# A nanobody on the Cys17 face of a UPF0033 domain

The target is a UPF0033 domain-containing protein, and the binder is a nanobody of 126 residues.

Target sequence: MEDYEITETLDVTGQNCPMPVVKTKQAVDELDAGAVLEVLATDPGSVSDLGGWAETTDGVELLDQDADEADGRYTHYVRKTE

Starting binder sequence: QVQLVESGGGLVQAGGSLRLSCAVSGRADNIFFLGWFRQAPGKEREFVATILVIDEELLYADSVKGRFTISRDTAKNMVFLQMNSLKIEDTALYYCAVMAFYYDEDSGRNLSDIYWGQGTQVTVSS

The predicted pose of the binder on its target:
């Protein structure tokens, strides 16, 4: 498994859709290529929203999603690839 | 590319109602969401209500649930926010916003962007 270093952490816990996607897109726009953004969320909709966003948008890659359904916590790792 | 024009703001007494409208024009292909945000003086812009286009799910901030209703007229490219039981705390500049995907021919890439209107003022008095 390839390790990566987190460049920045974005805390969007307590925020519901569409705010996790809105803030993630804004944060990634300000990062340099190769950077990895860790996104902390509590909205279960963030899983499909960020997945769909990353799949549709060139220049970003969703590296991993860690879903703790029991605690309602979701962590997303997004790399700016370009 | 996408232009948003809000209207319907104004002065209203607490407990009253207003209806905001947003006209969406330009190339609005592949819309991810349509929604309303607001910003009170000295505060950050905050989420109010949105329509997720993919499944037409309606979402509301906790502070407005049960009082505000978002809707759209797709044929006329209009988005609406019906605001009932208004409180002094609802006083803010209200923005319409659209997040859309588009293909950029110059770069050959699929990109996304968030477009904002100029806002319409809602002032709730006691």
């Amino acid at each position: 498994m390839e390790d990566y270093e987190i460049t920045e952490t974005l805390d969007v816990t307590g925020q519901n859709c569409p705010m996790p996607v809105v803030k993630t897109k804004q944060a990634v726009d300000e990062l340099d290529a190769g950077a990895v953004l860790e996104v902390l969320a509590t909205d279960p909709g963030s899983v499909s929203d960020l997945g769909g966003w990353a799949e549709t948008t060139d220049g970003v890659e969703l590296l991993d999603q860690d879903a703790d359904e029991a605690d309602g916590r979701y962590t997303h790792y997004v790399r700016k690839t370009e | 590319q996408v232009q948003l024009v809000e209207s319907g703001g104004g002065l209203v007494q607490a407990g009253g109602s207003l209806r905001l409208s947003c006209a969406v024009s330009g190339r609005a292909d592949n819309i991810f969401f349509l929604g309303w945000f607001r910003q009170a003086p000295g505060k950050e812009r905050e989420f109010v209500a949105t329509i997720l286009v993919i499944d037409e799910e309606l979402l509301y901030a906790d502070s407005v649930k049960g009082r505000f209703t978002i809707s759209r007229d797709t044929a006329k490219n209009m988005v609406f926010l019906q605001m009932n039981s208004l409180k002094i705390e609802d006083t803010a500049l209200y923005y319409c916003a659209v997040m859309a995907f588009y293909y950029d021919e110059d770069s050959g890439r699929n990109l996304s962007d968030i477009y904002w209107g100029q806002g319409t003022q809602v002032t709730v008095s006691s």

Residues are numbered straight along each chain, not by an antibody scheme. Every structure and every binding outcome here is computed; none has been measured.

## The site

The target offers a mostly greasy helical surface: Met19, Val21, Val22 and Trp53, with Cys17 and Pro18 in the loop beside them. Charge sits around it, with Lys25 and Asp49 on the helices and Asp58 and Glu82 in loops at one edge.

In the starting model, the binder's first loop places Phe32 and Phe33 on the helices. Framework residues Phe37 and Phe47 cover Met19, and Phe47 also meets Pro18. The second loop brings Thr50 to Pro18, and Leu52 and Leu59 to Cys17. The third loop, residues 99 to 114, spans Trp53, Lys25 and the acidic edge.

## The third loop, from Asp58 to Lys25

The first variant combines Asn110Phe and Ser112Leu. Asn110 hydrogen-bonds through its backbone to target Asp58; Ser112 bonds through its backbone to Lys25 and also hydrogen-bonds to Trp53. With both replacements, the binder's predicted grip on the target is loosened drastically. The model no longer settles on a reliable docked arrangement, so no new contacts can be read. Leucine cannot hydrogen-bond through its side chain, which may contribute, but the two effects are not separable. The starting design remains the running best.

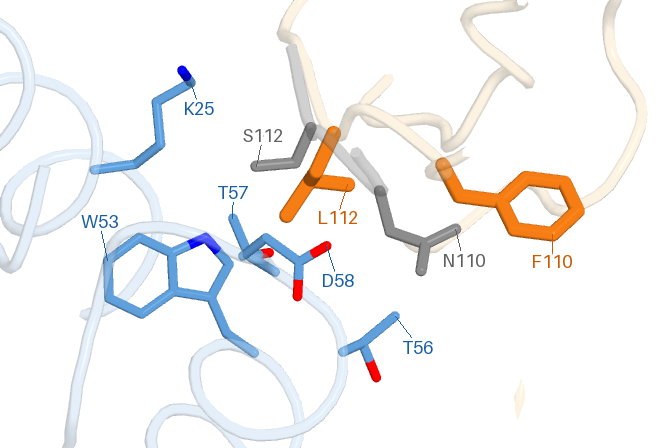
Asn110Phe and Ser112Leu laid onto the earlier pose, old side chains gray and new ones orange, near target residues Lys25, Trp53 and Asp58 in blue. Dashes in these pictures mark polar contacts in a single prediction; the description keeps to bonds found in a majority of the models.

The next variant carries Phe101Met and Ser112Arg. Phe101 lies against target Trp53 and Thr56, while Ser112 has the bonds just described. This binder is predicted to engage the target far less tightly than the running best does, and its placement is again unreliable. One plausible factor is that arginine brings positive charge towards Lys25, which is also positive. The running best stands.

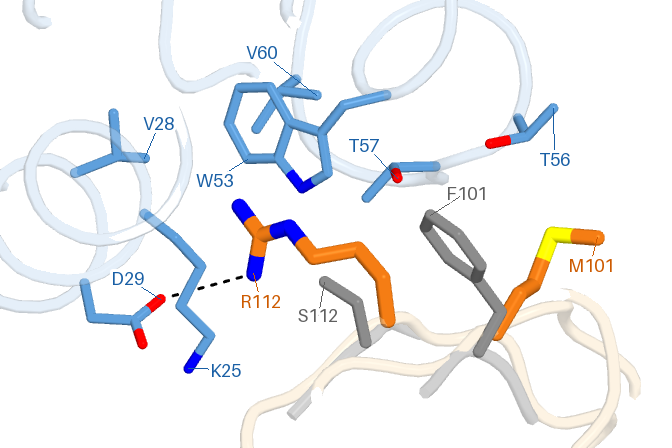
Phe101Met and Ser112Arg, with target residues Lys25, Trp53 and Thr56 among those drawn.

Asp113Thr and Ile114Val come together next. Asp113 only grazes target Lys25, and Ile114 rests on Val22. Here's the takeaway for the pair: predicted binding deteriorates, and the running best is kept. The model gives no dependable pose. Valine is smaller than isoleucine and may fill the space over Val22 less well, though the loss could equally come from position 113.

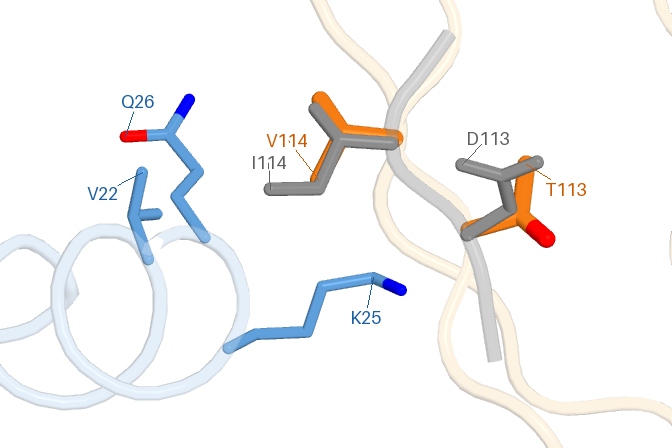
Asp113Thr and Ile114Val laid onto the earlier pose, beside target residues Val22, Lys25 and Gln26.

Another variant joins Leu59Gln in the second loop to Asp113Pro in the third. Leu59 covers target Cys17; Asp113 has its marginal contact with Lys25. The two replacements loosen the binder's predicted grip, and neither is carried forward. The contacts cannot be traced with confidence. Glutamine's polar side chain probably suits the surface around Cys17 less well than leucine, but proline's share is unknown.

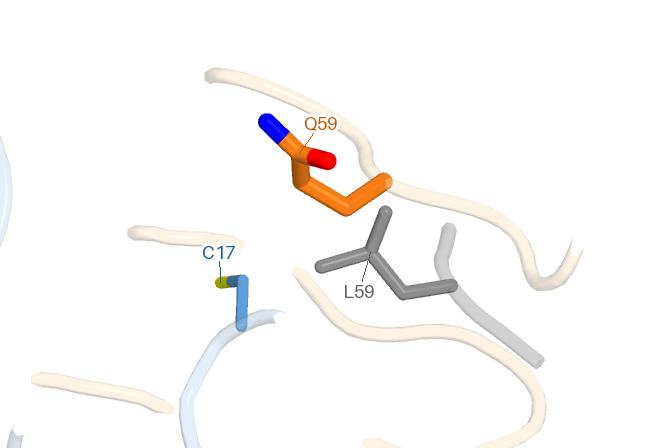
Leu59Gln beside target residue Cys17.

## Around Trp53 and the acidic edge

Phe32Met and Met99Leu are tried together. Phe32 touches target Val21 and Asp49, and Met99 touches Val21, Lys25 and Trp53. The binder bearing both is predicted to engage the target more tightly than the running best does, so it becomes the new running best, with Met32 and Leu99 carried forward. Met32 keeps both of its predecessor's contacts, while Leu99 keeps only Trp53. These contacts do not explain the gain, nor do they show which replacement matters.

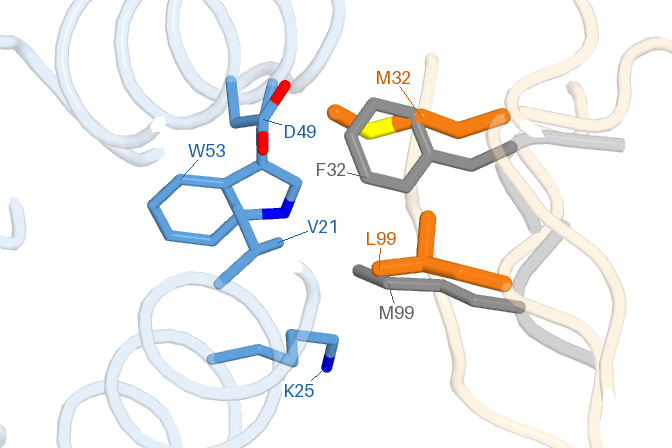
Phe32Met and Met99Leu, with target residues Val21, Lys25, Asp49 and Trp53.

Ile114Phe is made alone. In the running best, Ile114 lies against target Val22 and Lys25. Here's the takeaway for Ile114Phe: binding is predicted to deteriorate, and isoleucine stays. Phe114 still meets Val22 but loses Lys25. The larger, flat ring probably fits this spot less well than the compact isoleucine.

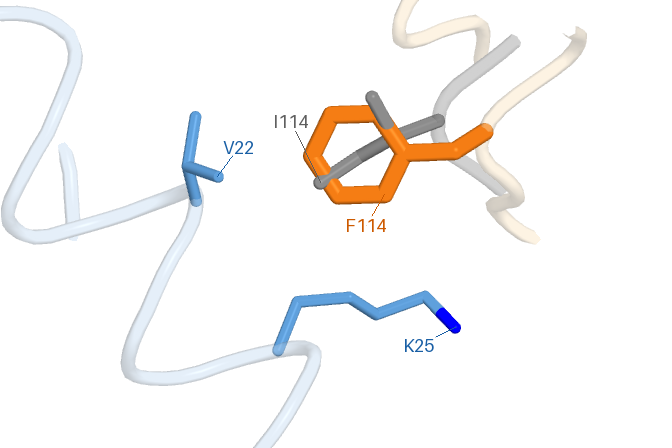
Ile114Phe beside target residues Val22 and Lys25.

Leu99Val is paired with Arg109Lys. Leu99 packs against target Trp53; Arg109 contacts Asp58 and Glu82 and forms a salt bridge with Glu82. The pair loosens the predicted grip, and the running best is unchanged. Lys109 retains all of arginine's listed contacts. Val99 loses Trp53 and makes only marginal contact with Val21 and Val22, while the binder's Phe33 shifts from Val22 to Cys17, Val21 and Asp49. Valine's shorter side chain is the likelier culprit, though the pairing leaves this unproven.

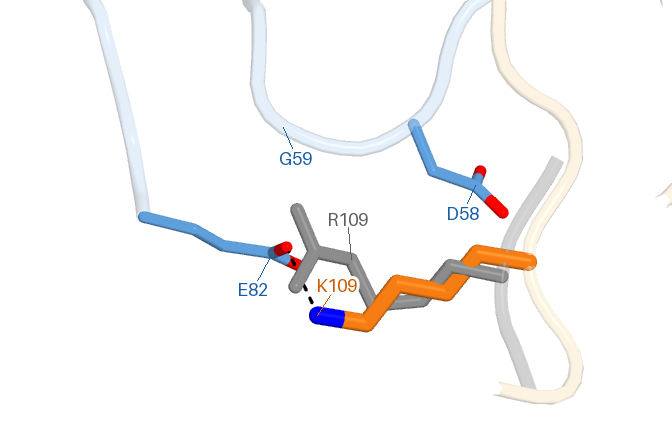
Arg109Lys beside target residues Asp58, Gly59 and Glu82.

Phe101Ile and Arg109Leu follow. Phe101 touches target Trp53 and Thr56, and Arg109 holds its salt bridge with Glu82. The binder bearing both is predicted to engage the target far less tightly than the running best does, so both old residues stay. No trustworthy pose emerges. Leucine has no charge with which to answer Glu82, a probable contributor, but isoleucine's part cannot be told apart.

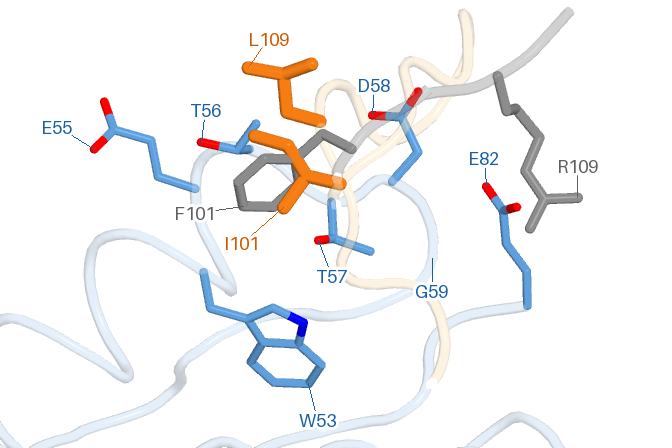
Phe101Ile and Arg109Leu laid onto the earlier pose, with target residues Trp53, Asp58 and Glu82 among those drawn.

## Positions 112, 109 and 101

Ser112Tyr is tested alone. Ser112 now hydrogen-bonds to target Thr57 as well as Trp53, besides its backbone bond to Lys25. Here's the takeaway for Ser112Tyr: predicted binding deteriorates severely, and serine is retained. The docked position becomes uncertain. Tyrosine also carries a hydroxyl, so its bulk is the more likely problem.

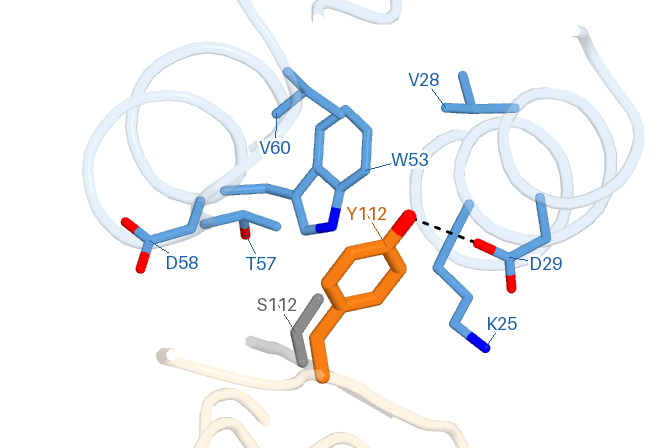
Ser112Tyr, with target residues Lys25, Trp53 and Thr57 among those drawn.

Arg109Leu now appears by itself. Arg109 reaches target Asp58 and Glu82, with the salt bridge to Glu82. This single replacement greatly loosens the predicted grip, and the running best keeps its arginine. The model finds no secure placement. The likely reason is the loss of positive charge opposite two acidic residues.

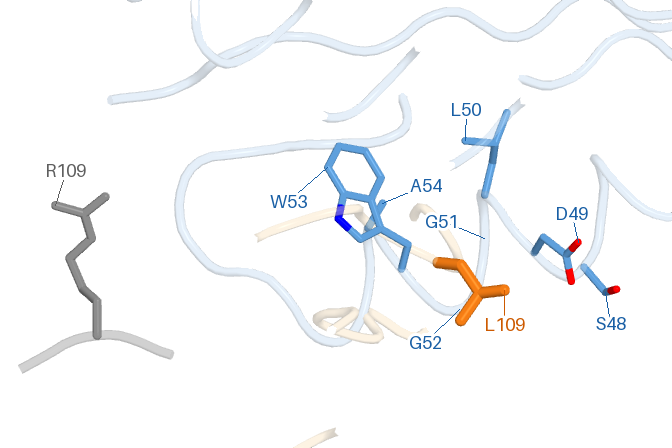
Arg109Leu laid onto the earlier pose, with target residues from Ser48 to Ala54 drawn.

Ser112Ala makes a smaller change at a familiar position. Serine's bonds to target Lys25, Trp53 and Thr57 are as before. The binder bearing alanine is predicted to engage the target far less tightly than the running best does, and it is set aside. Its pose is not credible enough to read contacts from. Since alanine is close to serine in size, the missing hydroxyl is the natural suspect.

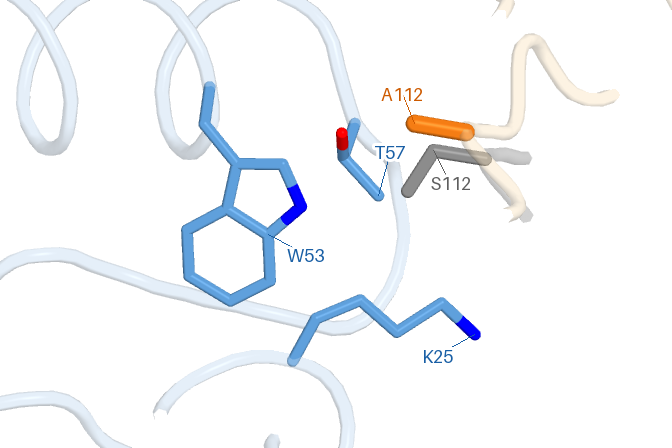
Ser112Ala beside target residues Lys25, Trp53 and Thr57.

Phe101Leu is also a lone replacement. Phe101 lies on target Trp53 and Thr56. Here's the takeaway for Phe101Leu: predicted binding deteriorates, so phenylalanine remains. Leu101 keeps Thr56 but loses Trp53, and the binder's Met32 loses Val21. Leucine lacks the aromatic ring that phenylalanine can set against tryptophan, which probably matters here.

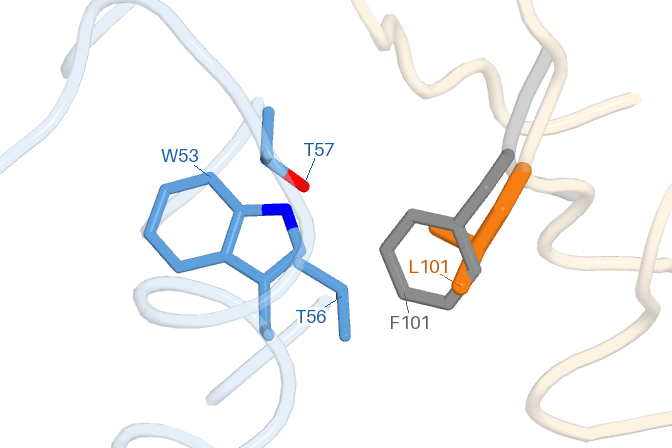
Phe101Leu beside target residues Trp53, Thr56 and Thr57.

Met32Phe, which restores the starting residue, is combined with Arg109Leu. Met32 touches target Val21 and Asp49, and Arg109 spans Asp58 and Glu82. Together they loosen the predicted grip dramatically, leaving the running best in place. The pose is again unreliable. Arg109Leu alone has the same large predicted cost, so it probably accounts for much of this one; Met32Phe cannot be judged.

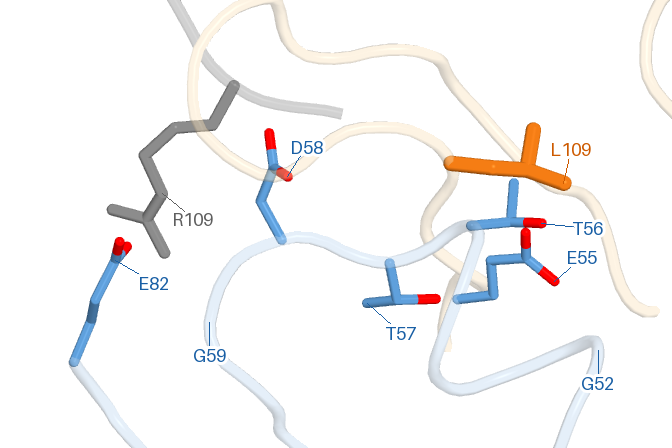
Arg109Leu laid onto the earlier pose, with target residues Thr57, Asp58 and Glu82 among those drawn.

Leu52Ile and Ser112Ile are made together. Leu52 sits on target Cys17, and Ser112 has its bonds to Lys25, Trp53 and Thr57. The binder with both isoleucines is predicted to engage the target far less tightly than the running best does; neither is kept. No firm pose results. Isoleucine at 112 cannot replace serine's side-chain hydrogen bonds, a likely cause, while the effect of Leu52Ile stays hidden.

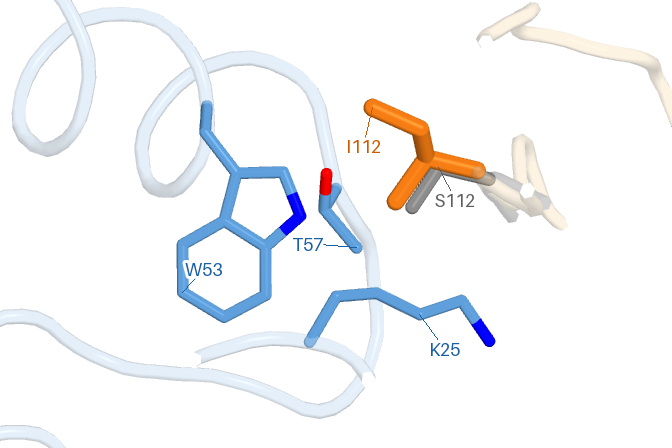
Ser112Ile beside target residues Lys25, Trp53 and Thr57.

## From Cys17 across to Lys25

Phe33Tyr adds one hydroxyl to a residue that lies on target Pro18 and Val22. Here's the takeaway for Phe33Tyr: binding is predicted to deteriorate, and phenylalanine stays. Tyr33 keeps Pro18, gains Cys17 and hydrogen-bonds to Asp49, but gives up Val22. Elsewhere in the binder, Ile114 gains Gln26 and Leu52 loses Cys17. The new polar bond apparently does not repay the lost greasy contacts.

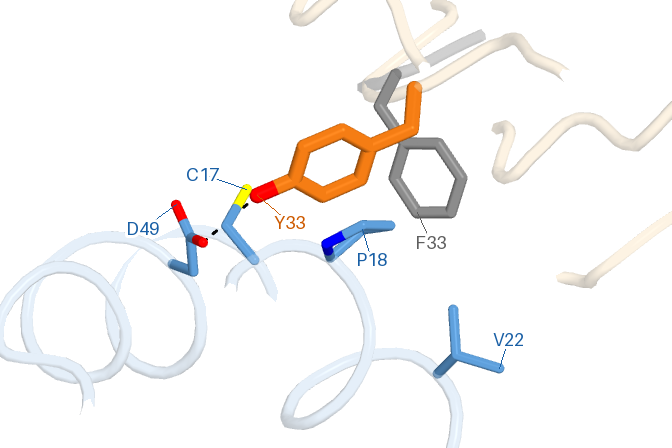
Phe33Tyr beside target residues Cys17, Pro18, Val22 and Asp49.

Leu59Phe is made alone, replacing a leucine that covers target Cys17. It tightens the binder's predicted grip, and Phe59 joins the running best. Phe59 still covers Cys17, and the binder's Thr50 now touches it too. The larger hydrophobic side chain probably buries this spot more fully.

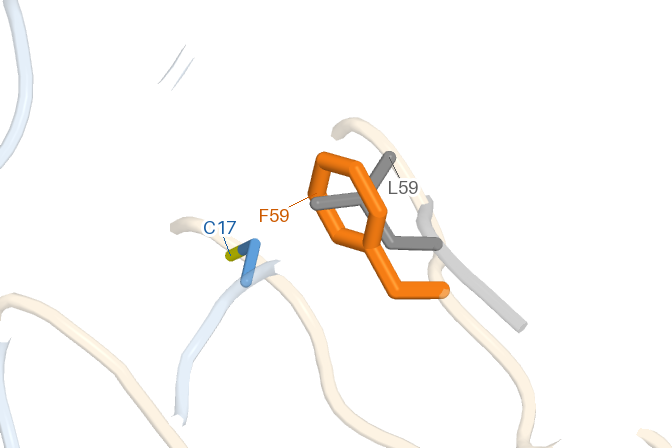
Leu59Phe beside target residue Cys17.

Phe59Ala is paired with Asn110Ser. Phe59 packs on target Cys17, and Asn110 makes its backbone bonds to Asp58. The binder bearing both is predicted to engage the target far less tightly than the running best does, and both are dropped. Ser110 keeps the Asp58 bonds and adds a side-chain hydrogen bond to the backbone of Thr56. Leu99 gains contact with Trp53, but Ala59 only skims Cys17 and Thr50 loses it. Alanine's small size therefore looks the likelier cause, though the pair is not separated.

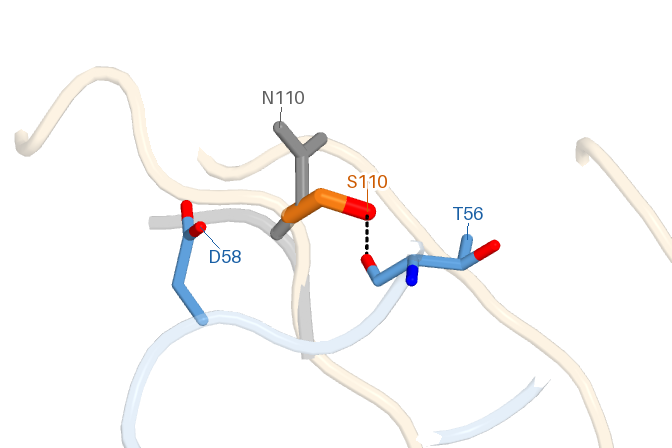
Asn110Ser beside target residues Thr56 and Asp58.

Asn30Lys and Ser112Asp are introduced together. Asn30 has no steady contact with the target; Ser112 bonds to Lys25, Trp53 and Thr57. Here's the takeaway for the pair: predicted binding improves, and both replacements enter the running best. Asp112 keeps serine's hydrogen bonds, packs on the same three residues and adds a salt bridge with Lys25. Leu99 gains Trp53, and Phe101 gains Thr57. Lys30 only brushes Thr56, so the new charge pairing at 112 is the likelier source of the gain, though not an isolated one.

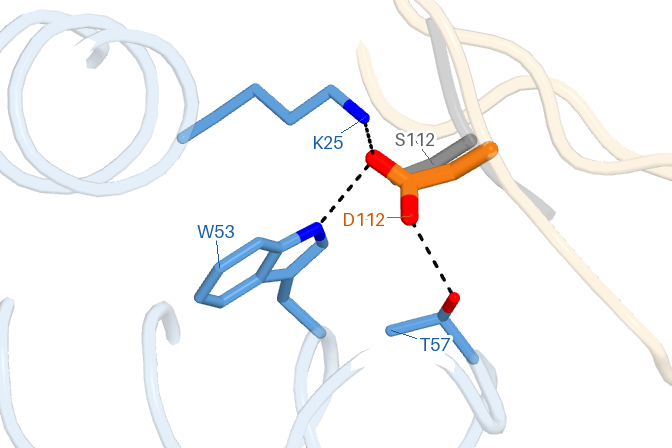
Ser112Asp beside target residues Lys25, Trp53 and Thr57.

The overall best is this last running best, which differs from the start by Asn30Lys, Phe32Met, Leu59Phe, Met99Leu and Ser112Asp. It is predicted to bind far better than the starting design, with a confident modelled interface; whether it binds in reality is unknown.

Final binder sequence: QVQLVESGGGLVQAGGSLRLSCAVSGRADKIMFLGWFRQAPGKEREFVATILVIDEELFYADSVKGRFTISRDTAKNMVFLQMNSLKIEDTALYYCAVLAFYYDEDSGRNLDDIYWGQGTQVTVSS

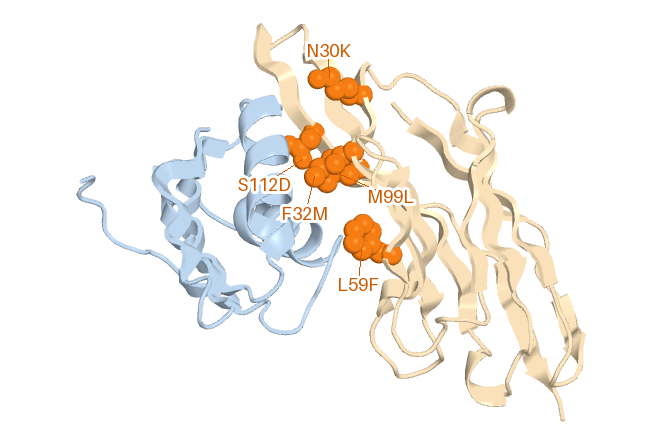
The whole final complex, target pale blue and binder pale orange, with the side chains that differ from the start as orange spheres.

## What this target wants from a binder

The predictions favor a compact polar residue at 112, facing Lys25, Trp53 and Thr57. Serine serves and aspartate looks better, though aspartate is tested only alongside Asn30Lys. Alanine and tyrosine each fail badly in the model on their own, and leucine, isoleucine and arginine do so in pairs.

At 109, they favor a positive charge facing Asp58 and Glu82. Leucine alone is very costly; lysine preserves the contacts but is tried only with Leu99Val.

Over Trp53, they favor phenylalanine at 101, where leucine alone is worse. Leucine at 99 is a reasonable choice, but its evidence comes from pairs, as does that for methionine at 32.

Over Cys17, a large hydrophobic residue at 59 is favored, with phenylalanine ahead of leucine. Glutamine and alanine both accompany losses, but only in pairs. Near Val22, phenylalanine at 33 and isoleucine at 114 are preferred to tyrosine and phenylalanine respectively.

Other positions remain open. Asn110 meets Asp58 through its backbone, and its replacements, like those at 52 and 113, are never tested alone. Phe37, Phe47 and Thr50 contact the target but are never varied. What to avoid, on these predictions, is losing the charge at 109, the polar group at 112 or the greasy bulk over Cys17.